Engineer: How can a nanobody grip a site that mixes aromatic rings with acids and amides, when burying a polar group without a partner is costly? The target is a lipocalin-like domain-containing protein from Bacteroidota.

Target sequence: MKKLISTFLLTVLLPTFMFCQDATNQTSVKTKTGIIKIEGQWEQLNTAEDSGQTYLKNKEGVIIAVAQNAKKSYPFFDSTKSNDDNLTSFYTWDSDYYKENNFKTAKLKENKALEYIIWKYNDNKADNVFLFASTKNSFLNLLVYTNNWPEAEKIIFLEKTYKLNK

Starting nanobody: QVQLVESGGGLVQAGGSLRLSCAASGRFFSKQHMGWFRQAPGKERDIVAAITPRRGKTYYADSVKGRFTISRDNAKNTVYLQMNSLKPEDTAVYYCNAVGISHSDYGIPTSWGQGTQVTVSS

Computed backbone of the complex, before any changes:
């Protein structure tokens, strides 16, 4: 009687444990205008009130941030201009700030069909690599901040995250 | 921590003018995008105008273009909003603050001042 109960209990636990681990490899982040899904296990830290960025950290110590805000909440937004022009203004708003404060900046990639710009600035510690995107009524702001990934990997992660939520 | 004190609000008739002031404490005022925001009862806080720290480039919401002028005096750590041709729709509490940009410096606290009431009668 004691042996049969112990063997049955162990058998039931093993398959459930393996299945649950594989099914939960995404993190959801609530933003002002919707939910953003991110591949991997990320611990949510805080949300900055000024930018709306929610910061997250993984076990490797990589920092990411996610913000999704209404387009009209940005001072540069102009309803008489195209989405492409407003996305360029979003990029210019942040990149010009860093240029004016003597940080090195670069535009890394632009995809007009998918409506995103990837750019960076260096804060003298690491590259801040962003994906800025236009959705119907919001701008999306994704950040990767780490010295643990090469630039190509940061870009792949940002594009994968954006496409997962498109 | 930066403290922000708005002043210059009041009751004014439609078509009138007011000048708002925002006194900021702290070392970082001259490096910040600064903005004026407004909030009417039961509504969200909306951007009204913004000004960049170095070149002084200005931005305005469509509803205030041509009527409002934002300016800054970095020596006095002060931001101004000149409001002309006021309409009843401009009635709100007005706040100044830094306008957010994207950054990796997580955990930076922001705070709002008490604001200054602007009431425009018809």
């Amino acid at each position: 009687m004691k042996k049969l109960i112990s063997t049955f209990l162990l058998t039931v636990l093993l398959p459930t444990f393996m299945f649950c681990q594989d099914a939960t490899n995404q993190t959801s982040v609530k933003t002002k205008t919707g939910i953003i899904k991110i591949e991997g296990q990320w611990e949510q830290l805080n949300t900055a009130e000024d930018s709306g960025q929610t910061y997250l950290k993984n076990k490797e110590g990589v920092i990411i941030a996610v913000a999704q805000n209404a387009k009209k909440s940005y001072p540069f937004f102009d309803s008489t201009k195209s989405n492409d022009d407003n996305l360029t203004s979003f990029y210019t708003w942040d990149s010009d700030y860093y240029k004016e404060n003597n940080f090195k900046t670069a535009k890394l990639k632009e995809n007009k069909a998918l409506e995103y710009i990837i750019w960076k600035y260096n804060d003298n510690k690491a590259d801040n690599v962003f994906l800025f995107a236009s959705t119907k009524n919001s701008f999306l702001n994704l950040l990767v901040y780490t010295n643990n990934w090469p630039e190509a990997e940061k870009i792949i992660f940002l594009e994968k995250t954006y496409k997962l939520n498109k | 921590q930066v403290q922000l004190v708005e002043s210059g609000g009041g009751l004014v008739q439609a078509g009138g003018s007011l000048r708002l002031s925002c006194a900021a404490s702290g070392r970082f005022f001259s490096k910040q995008h600064m903005g004026w925001f407004r909030q009417a009862p039961g509504k969200e806080r909306d951007i009204v105008a913004a000004i960049t720290p170095r070149r002084g480039k200005t931005y305005y919401a469509d509803s205030v273009k041509g009527r409002f002028t934002i300016s800054r005096d970095n020596a006095k750590n002060t931001v101004y909003l000149q409001m002309n041709s006021l309409k009843p729709e401009d009635t709100a509490v007005y706040y100044c603050n830094a306008v957010g940009i994207s950054h990796s410096d997580y955990g930076i606290p922001t705070s709002w001042g008490q604001g200054t009431q602007v009431t425009v009668s018809s």

Analyst: It has to match both shape and hydrogen bonding. Every structure and outcome here is a computed prediction, with no lab measurement behind it. Numbering is sequential along each chain, not by an antibody scheme. Each variant is compared with the parent, the best design so far.

Engineer: What comes of changing the binder's arginine 55 to valine in CDR2, with serine 104 to proline and tyrosine 106 to proline in CDR3?

Analyst: Predicted binding is about the same, so the parent stays. Pro104 trades a hydrogen bond to target Asn128 for packing, and still meets target Tyr145. Pro106 leaves the target's Leu45 and Ile63, keeps Tyr55 and reaches Asn46. Position 55 only grazes target Glu100 either way. New packing may offset the losses.

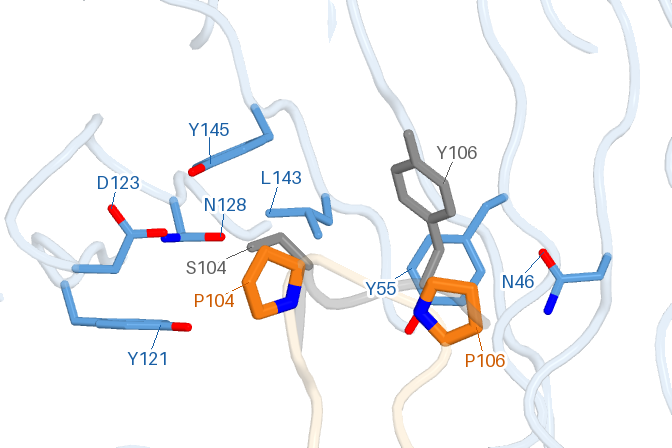
Serine 104 and tyrosine 106 to proline near target Asn46, Tyr55, Asn128 and Tyr145, with old side chains gray, new ones orange and target residues blue. The close-ups each come from a single predicted structure, whose polar contacts are dashed; the text goes by what most predictions agree on, which may be fewer bonds.

Engineer: And serine 102 to asparagine, in CDR3?

Analyst: That variant is predicted to bind worse and is dropped. Like serine, asparagine hydrogen bonds to the target's Asp94, Tyr98 and Asn141. It adds packing on Gln53, Phe132 and Asn141, but loses Phe130 and the backbone bond to Asp94. The larger side chain may sit less comfortably in this parent.

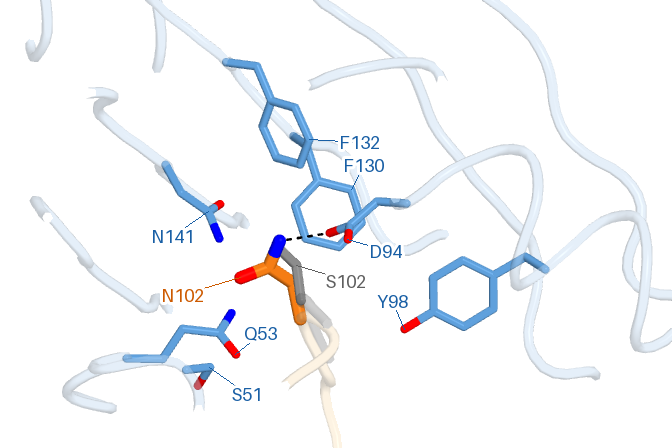
Serine 102 to asparagine among target Gln53, Asp94, Phe130, Phe132 and Asn141.

Engineer: What about valine 99 to isoleucine, glycine 100 to arginine and serine 102 to arginine, all in CDR3?

Analyst: By the model, this variant is far less likely to bind, and it has no reliable placement. In the parent, which stays, Val99 rests on target Pro75 and Trp93, and Gly100 brushes target Asp50, Ser51 and Trp93. Crowding is plausible, though no single replacement can be blamed.

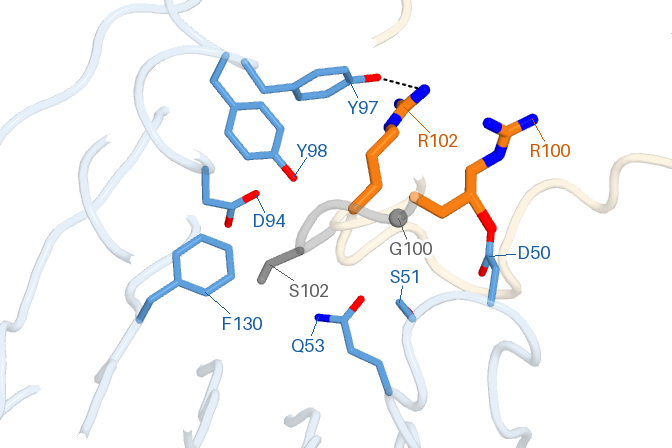
Glycine 100 and serine 102 to arginine near target Asp50, Ser51, Asp94 and Tyr98.

Engineer: Arginine 55 to threonine on its own?

Analyst: The prediction hardly moves, and the parent stands. Both side chains only skim target Glu100, so arginine's charge seems to contribute little.

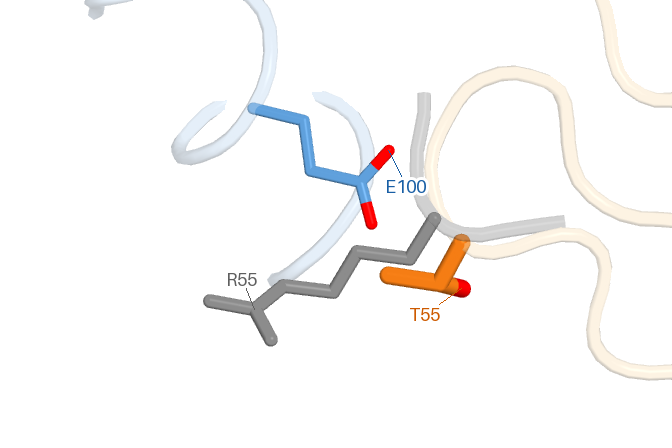
Arginine 55 to threonine beside target Glu100.

Engineer: How does histidine 103 to glycine, in CDR3, fare?

Analyst: It is about as likely to bind, by the model, and is not adopted. The side-chain hydrogen bonds to target Asp50 and Tyr55 go, as does the backbone bond to Gln53. The backbone bond to Tyr55 survives, and the ring appears dispensable in this parent.

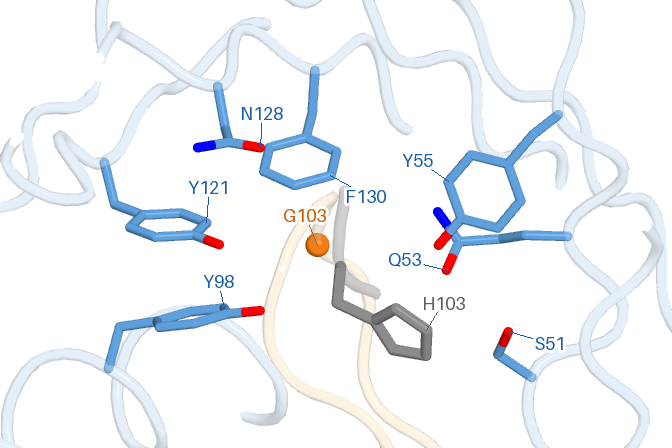
Histidine 103 to glycine near target Gln53 and Tyr55.

Engineer: Take glutamine 32 to histidine in CDR1, arginine 55 to lysine and serine 102 to glutamine.

Analyst: Predicted binding gets worse, so none is kept. Positions 32 and 55 remain on the fringe of target Tyr97 and Glu100, respectively. Gln102 gains a hydrogen bond to target Gln53 but loses those to Asp94, and binder His103 loses its backbone bond to Gln53. Glutamine may be too long, though its effect is not isolated.

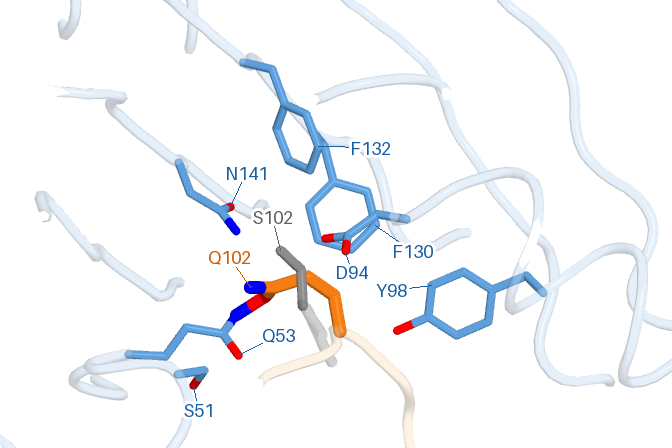
Serine 102 to glutamine among target Gln53, Asp94, Tyr98 and Asn141.

Engineer: Suppose arginine 55 to lysine comes with tyrosine 106 to methionine and glycine 107 to alanine, in CDR3.

Analyst: This variant is predicted to bind better and becomes the parent. Lys55 now lies against target Glu100. Met106 keeps the target's Leu45 and Tyr55, loses Ile63 and adds a backbone hydrogen bond to Asn46. Ala107, like glycine, makes no lasting contact, while binder Thr110 reaches target Glu49. Flexible methionine may help the loop settle on the strands, but the credit belongs to the set.

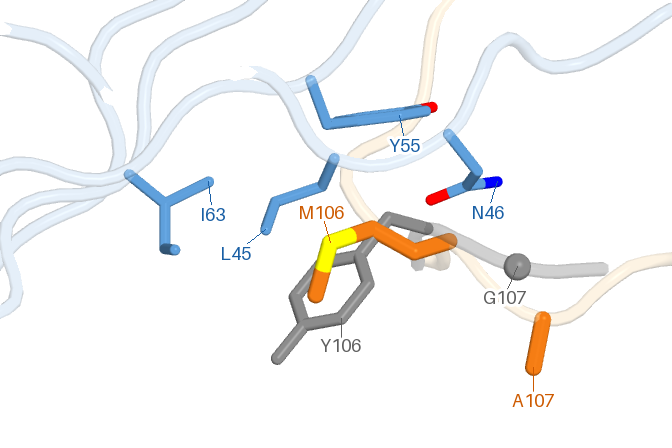
Tyrosine 106 to methionine and glycine 107 to alanine near target Leu45, Asn46, Tyr55 and Ile63.

Engineer: From there, lysine 55 to threonine plus histidine 103 to glycine?

Analyst: The pair is less likely to bind, by the model, and is set aside. Thr55 hydrogen bonds to target Glu100, and Gly103 keeps only the backbone bonds to target Gln53 and Tyr55. Binder Ser104 gains a backbone bond to target Asn128, but Gly100, Ser102 and Thr110 lose contacts with target Trp93, Phe132 and Glu49, respectively. Each new residue was tolerated alone earlier, so the combination or the changed parent may matter.

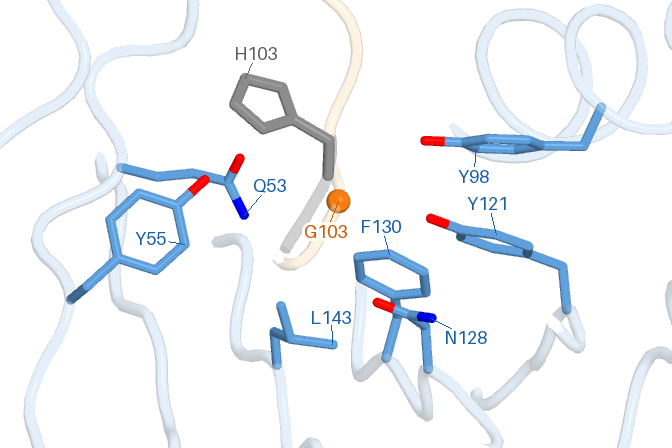
Histidine 103 to glycine near target Gln53, Tyr55 and Asn128.

Engineer: What does alanine 107 to asparagine do?

Analyst: It leaves predicted binding essentially level, and Ala107 stays. Neither residue holds a steady contact with the target, although binder Ile101 picks up packing on target Asp94.

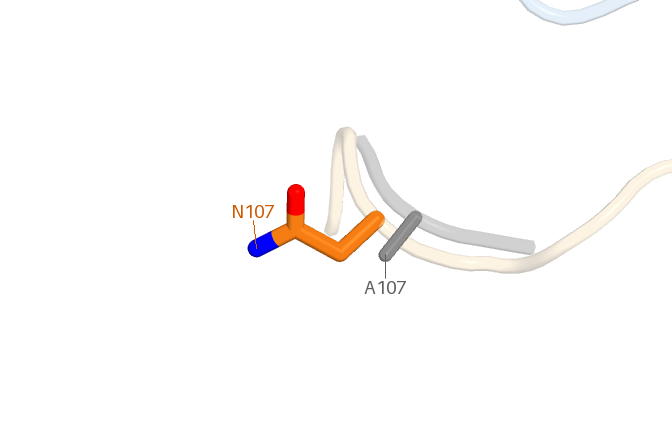
Alanine 107 to asparagine, with no target residue near enough to draw.

Engineer: Consider lysine 31 to arginine in CDR1, alanine 50 to valine in CDR2 and serine 102 to tyrosine.

Analyst: This variant is predicted to bind far worse and is discarded. With no dependable pose, its contacts are unknown. In the parent, Lys31 bonds through its backbone to target Tyr97, Ala50 touches target Pro75, and Ser102 nestles by target Asp94 and Asn141. Extra bulk at 50 or 102 is a possible cause.

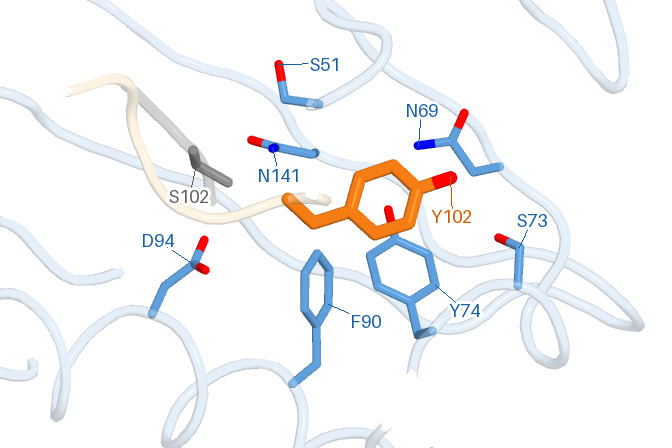
Serine 102 to tyrosine, with the variant laid onto the parent's pose, near target Phe90, Asp94 and Asn141.

Engineer: And serine 102 to asparagine together with alanine 107 to asparagine?

Analyst: Predicted binding improves, making this the parent. Asn102 keeps serine's hydrogen bonds, including the backbone bond to target Asp94, and its packing on target Phe130 and Phe132, while adding packing on Gln53 and Asn141. Asn107 stays clear of the target. Binder Ile101, Ser104 and Met106 gain contacts with target Asp94, Asn128 and Ile63, respectively. Since Asn102 hurt earlier and Asn107 alone was neutral, the benefit probably depends on the surrounding loop.

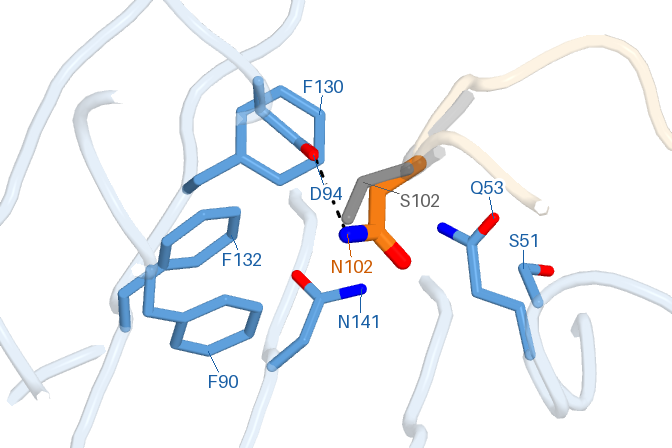
Serine 102 to asparagine among target Gln53, Asp94, Phe130, Phe132 and Asn141.

Engineer: Proline 109 to tyrosine, further along CDR3?

Analyst: By the model, it is more likely to bind, and it takes over as parent. Proline had no stable contact, whereas tyrosine packs on target Ala48. Binder Thr110 and framework Trp112 form backbone hydrogen bonds to target Asp50 and Glu49, respectively, and Trp112 also packs on Glu49. Met106 loses target Ile63, and Thr110 loses Glu49. Removing proline's constraint may let this stretch align with the target's loop.

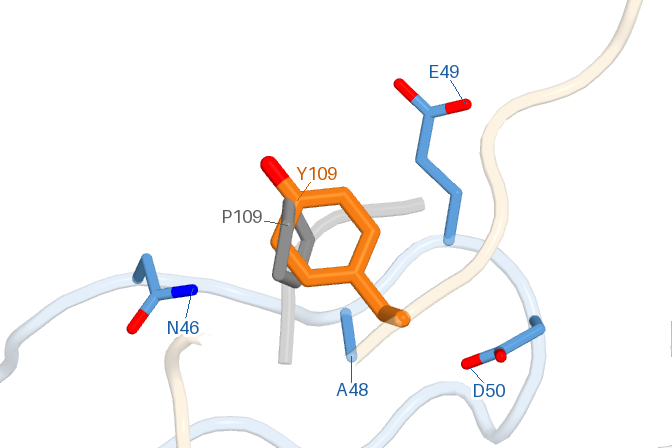
Proline 109 to tyrosine, with the old binder laid onto the new pose, near target Ala48, Glu49 and Asp50.

Engineer: What happens with alanine 50 to leucine?

Analyst: Predicted binding is much worse, so alanine stays. Leucine keeps target Pro75 and reaches Trp93, but binder Val99 loses Pro75, and Ile101 loses Trp93 and Asp94. The added bulk seems to wedge its neighbours off the target.

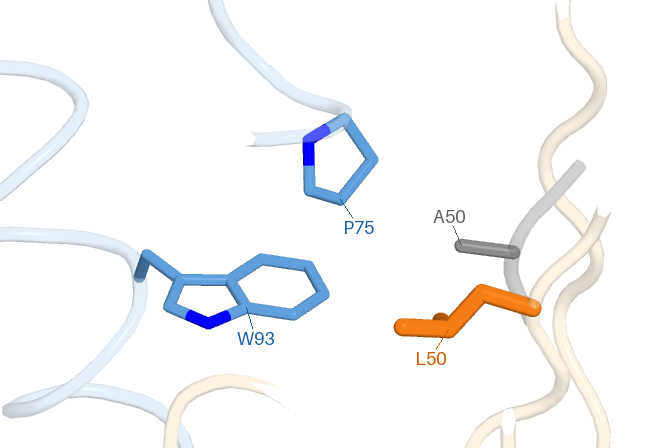
Alanine 50 to leucine beside target Pro75 and Trp93.

Engineer: Serine 111 to lysine, at the end of CDR3?

Analyst: The model sees no real difference, and the parent remains. Lysine packs on target Glu49, which serine only grazed. The charges are complementary, but water may screen their attraction at this edge.

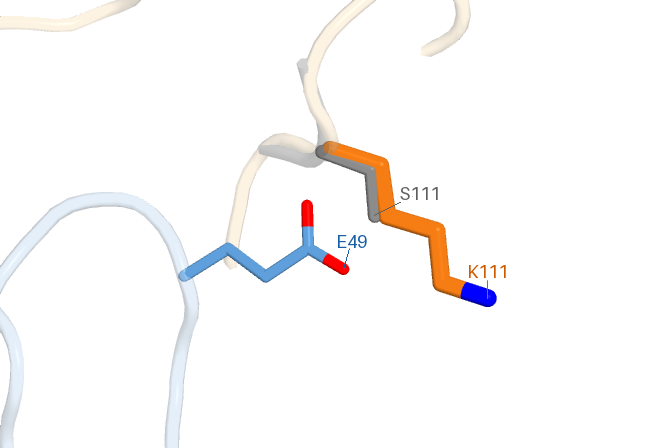
Serine 111 to lysine beside target Glu49.

Engineer: How about valine 99 to arginine with isoleucine 101 to phenylalanine, in CDR3?

Analyst: The variant is far less likely to bind, by the model, and is not kept. The pose shifts. Arg99 abandons target Pro75 and Trp93 and merely brushes Asp50. Phe101 keeps target Trp93 but loses Asp94, Tyr97 and Tyr98. Binder Lys31 moves its backbone bond from target Tyr97 to Asn101, Arg54 gains one to target Glu100, and Asn102 loses contacts with target Gln53 and Asp94. Charge, bulk or both probably disrupt the nonpolar packing.

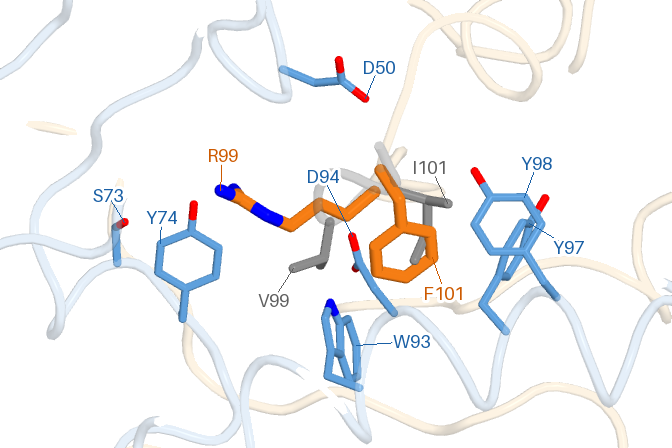
Valine 99 to arginine and isoleucine 101 to phenylalanine near target Asp50, Trp93, Tyr97 and Tyr98.

Engineer: And isoleucine 101 to valine?

Analyst: It is predicted to bind worse, so Ile101 stays. Isoleucine spans the target's Trp93, Asp94, Tyr97 and Tyr98, while valine reaches only Tyr97. Binder Asn102 also loses target Phe132, though Thr110 gains a hydrogen bond to target Asp50. One carbon fewer apparently leaves this aromatic cradle underfilled.

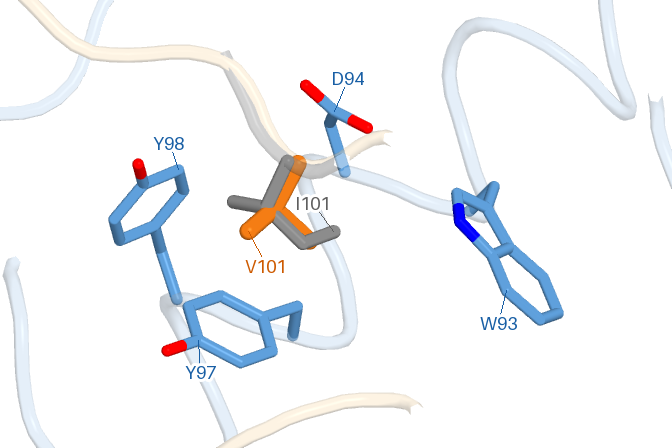
Isoleucine 101 to valine among target Trp93, Asp94, Tyr97 and Tyr98.

Engineer: Which design comes out best overall?

Analyst: The one carrying Lys55, Asn102, Met106, Asn107 and Tyr109. It is predicted to bind far better than the start, with a confidently modelled interface.

Final nanobody: QVQLVESGGGLVQAGGSLRLSCAASGRFFSKQHMGWFRQAPGKERDIVAAITPRKGKTYYADSVKGRFTISRDNAKNTVYLQMNSLKPEDTAVYYCNAVGINHSDMNIYTSWGQGTQVTVSS

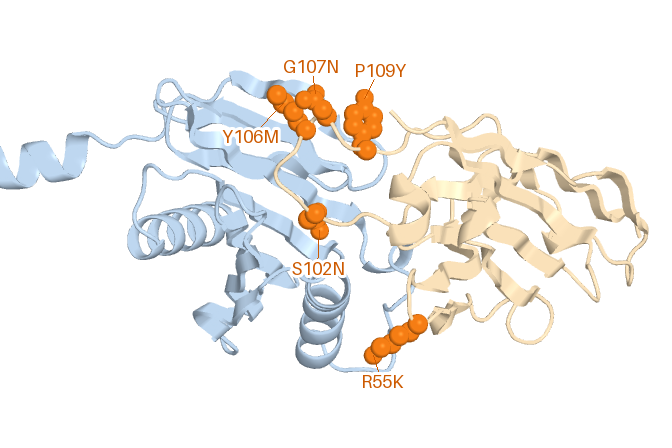
The whole final complex, with the target pale blue, the binder pale orange and side chains that differ from the start as orange spheres.

Engineer: So what does this target want from a binder?

Analyst: The predictions favor close nonpolar packing around the target's Pro75, Trp93, Tyr97 and Tyr98. The binder supplies a small Ala50 and branched Val99 and Ile101, flanked by the rings of His33 and Tyr59, which were never varied. Position 102 needs a compact polar side chain that bonds to target Asp94 and Asn141: serine, or asparagine in a suitable loop.

Backbone hydrogen bonds from binder 103, 104, 106, 110 and 112 extend the interface. Methionine at 106 suits target Leu45 and Tyr55, and tyrosine at 109 suits target Ala48, while 55, 107 and 111 look more permissive. The predictions argue against enlarging 50 or shrinking 101, and, less directly, against arginine at 99 or 100, phenylalanine at 101, and long or bulky side chains at 102.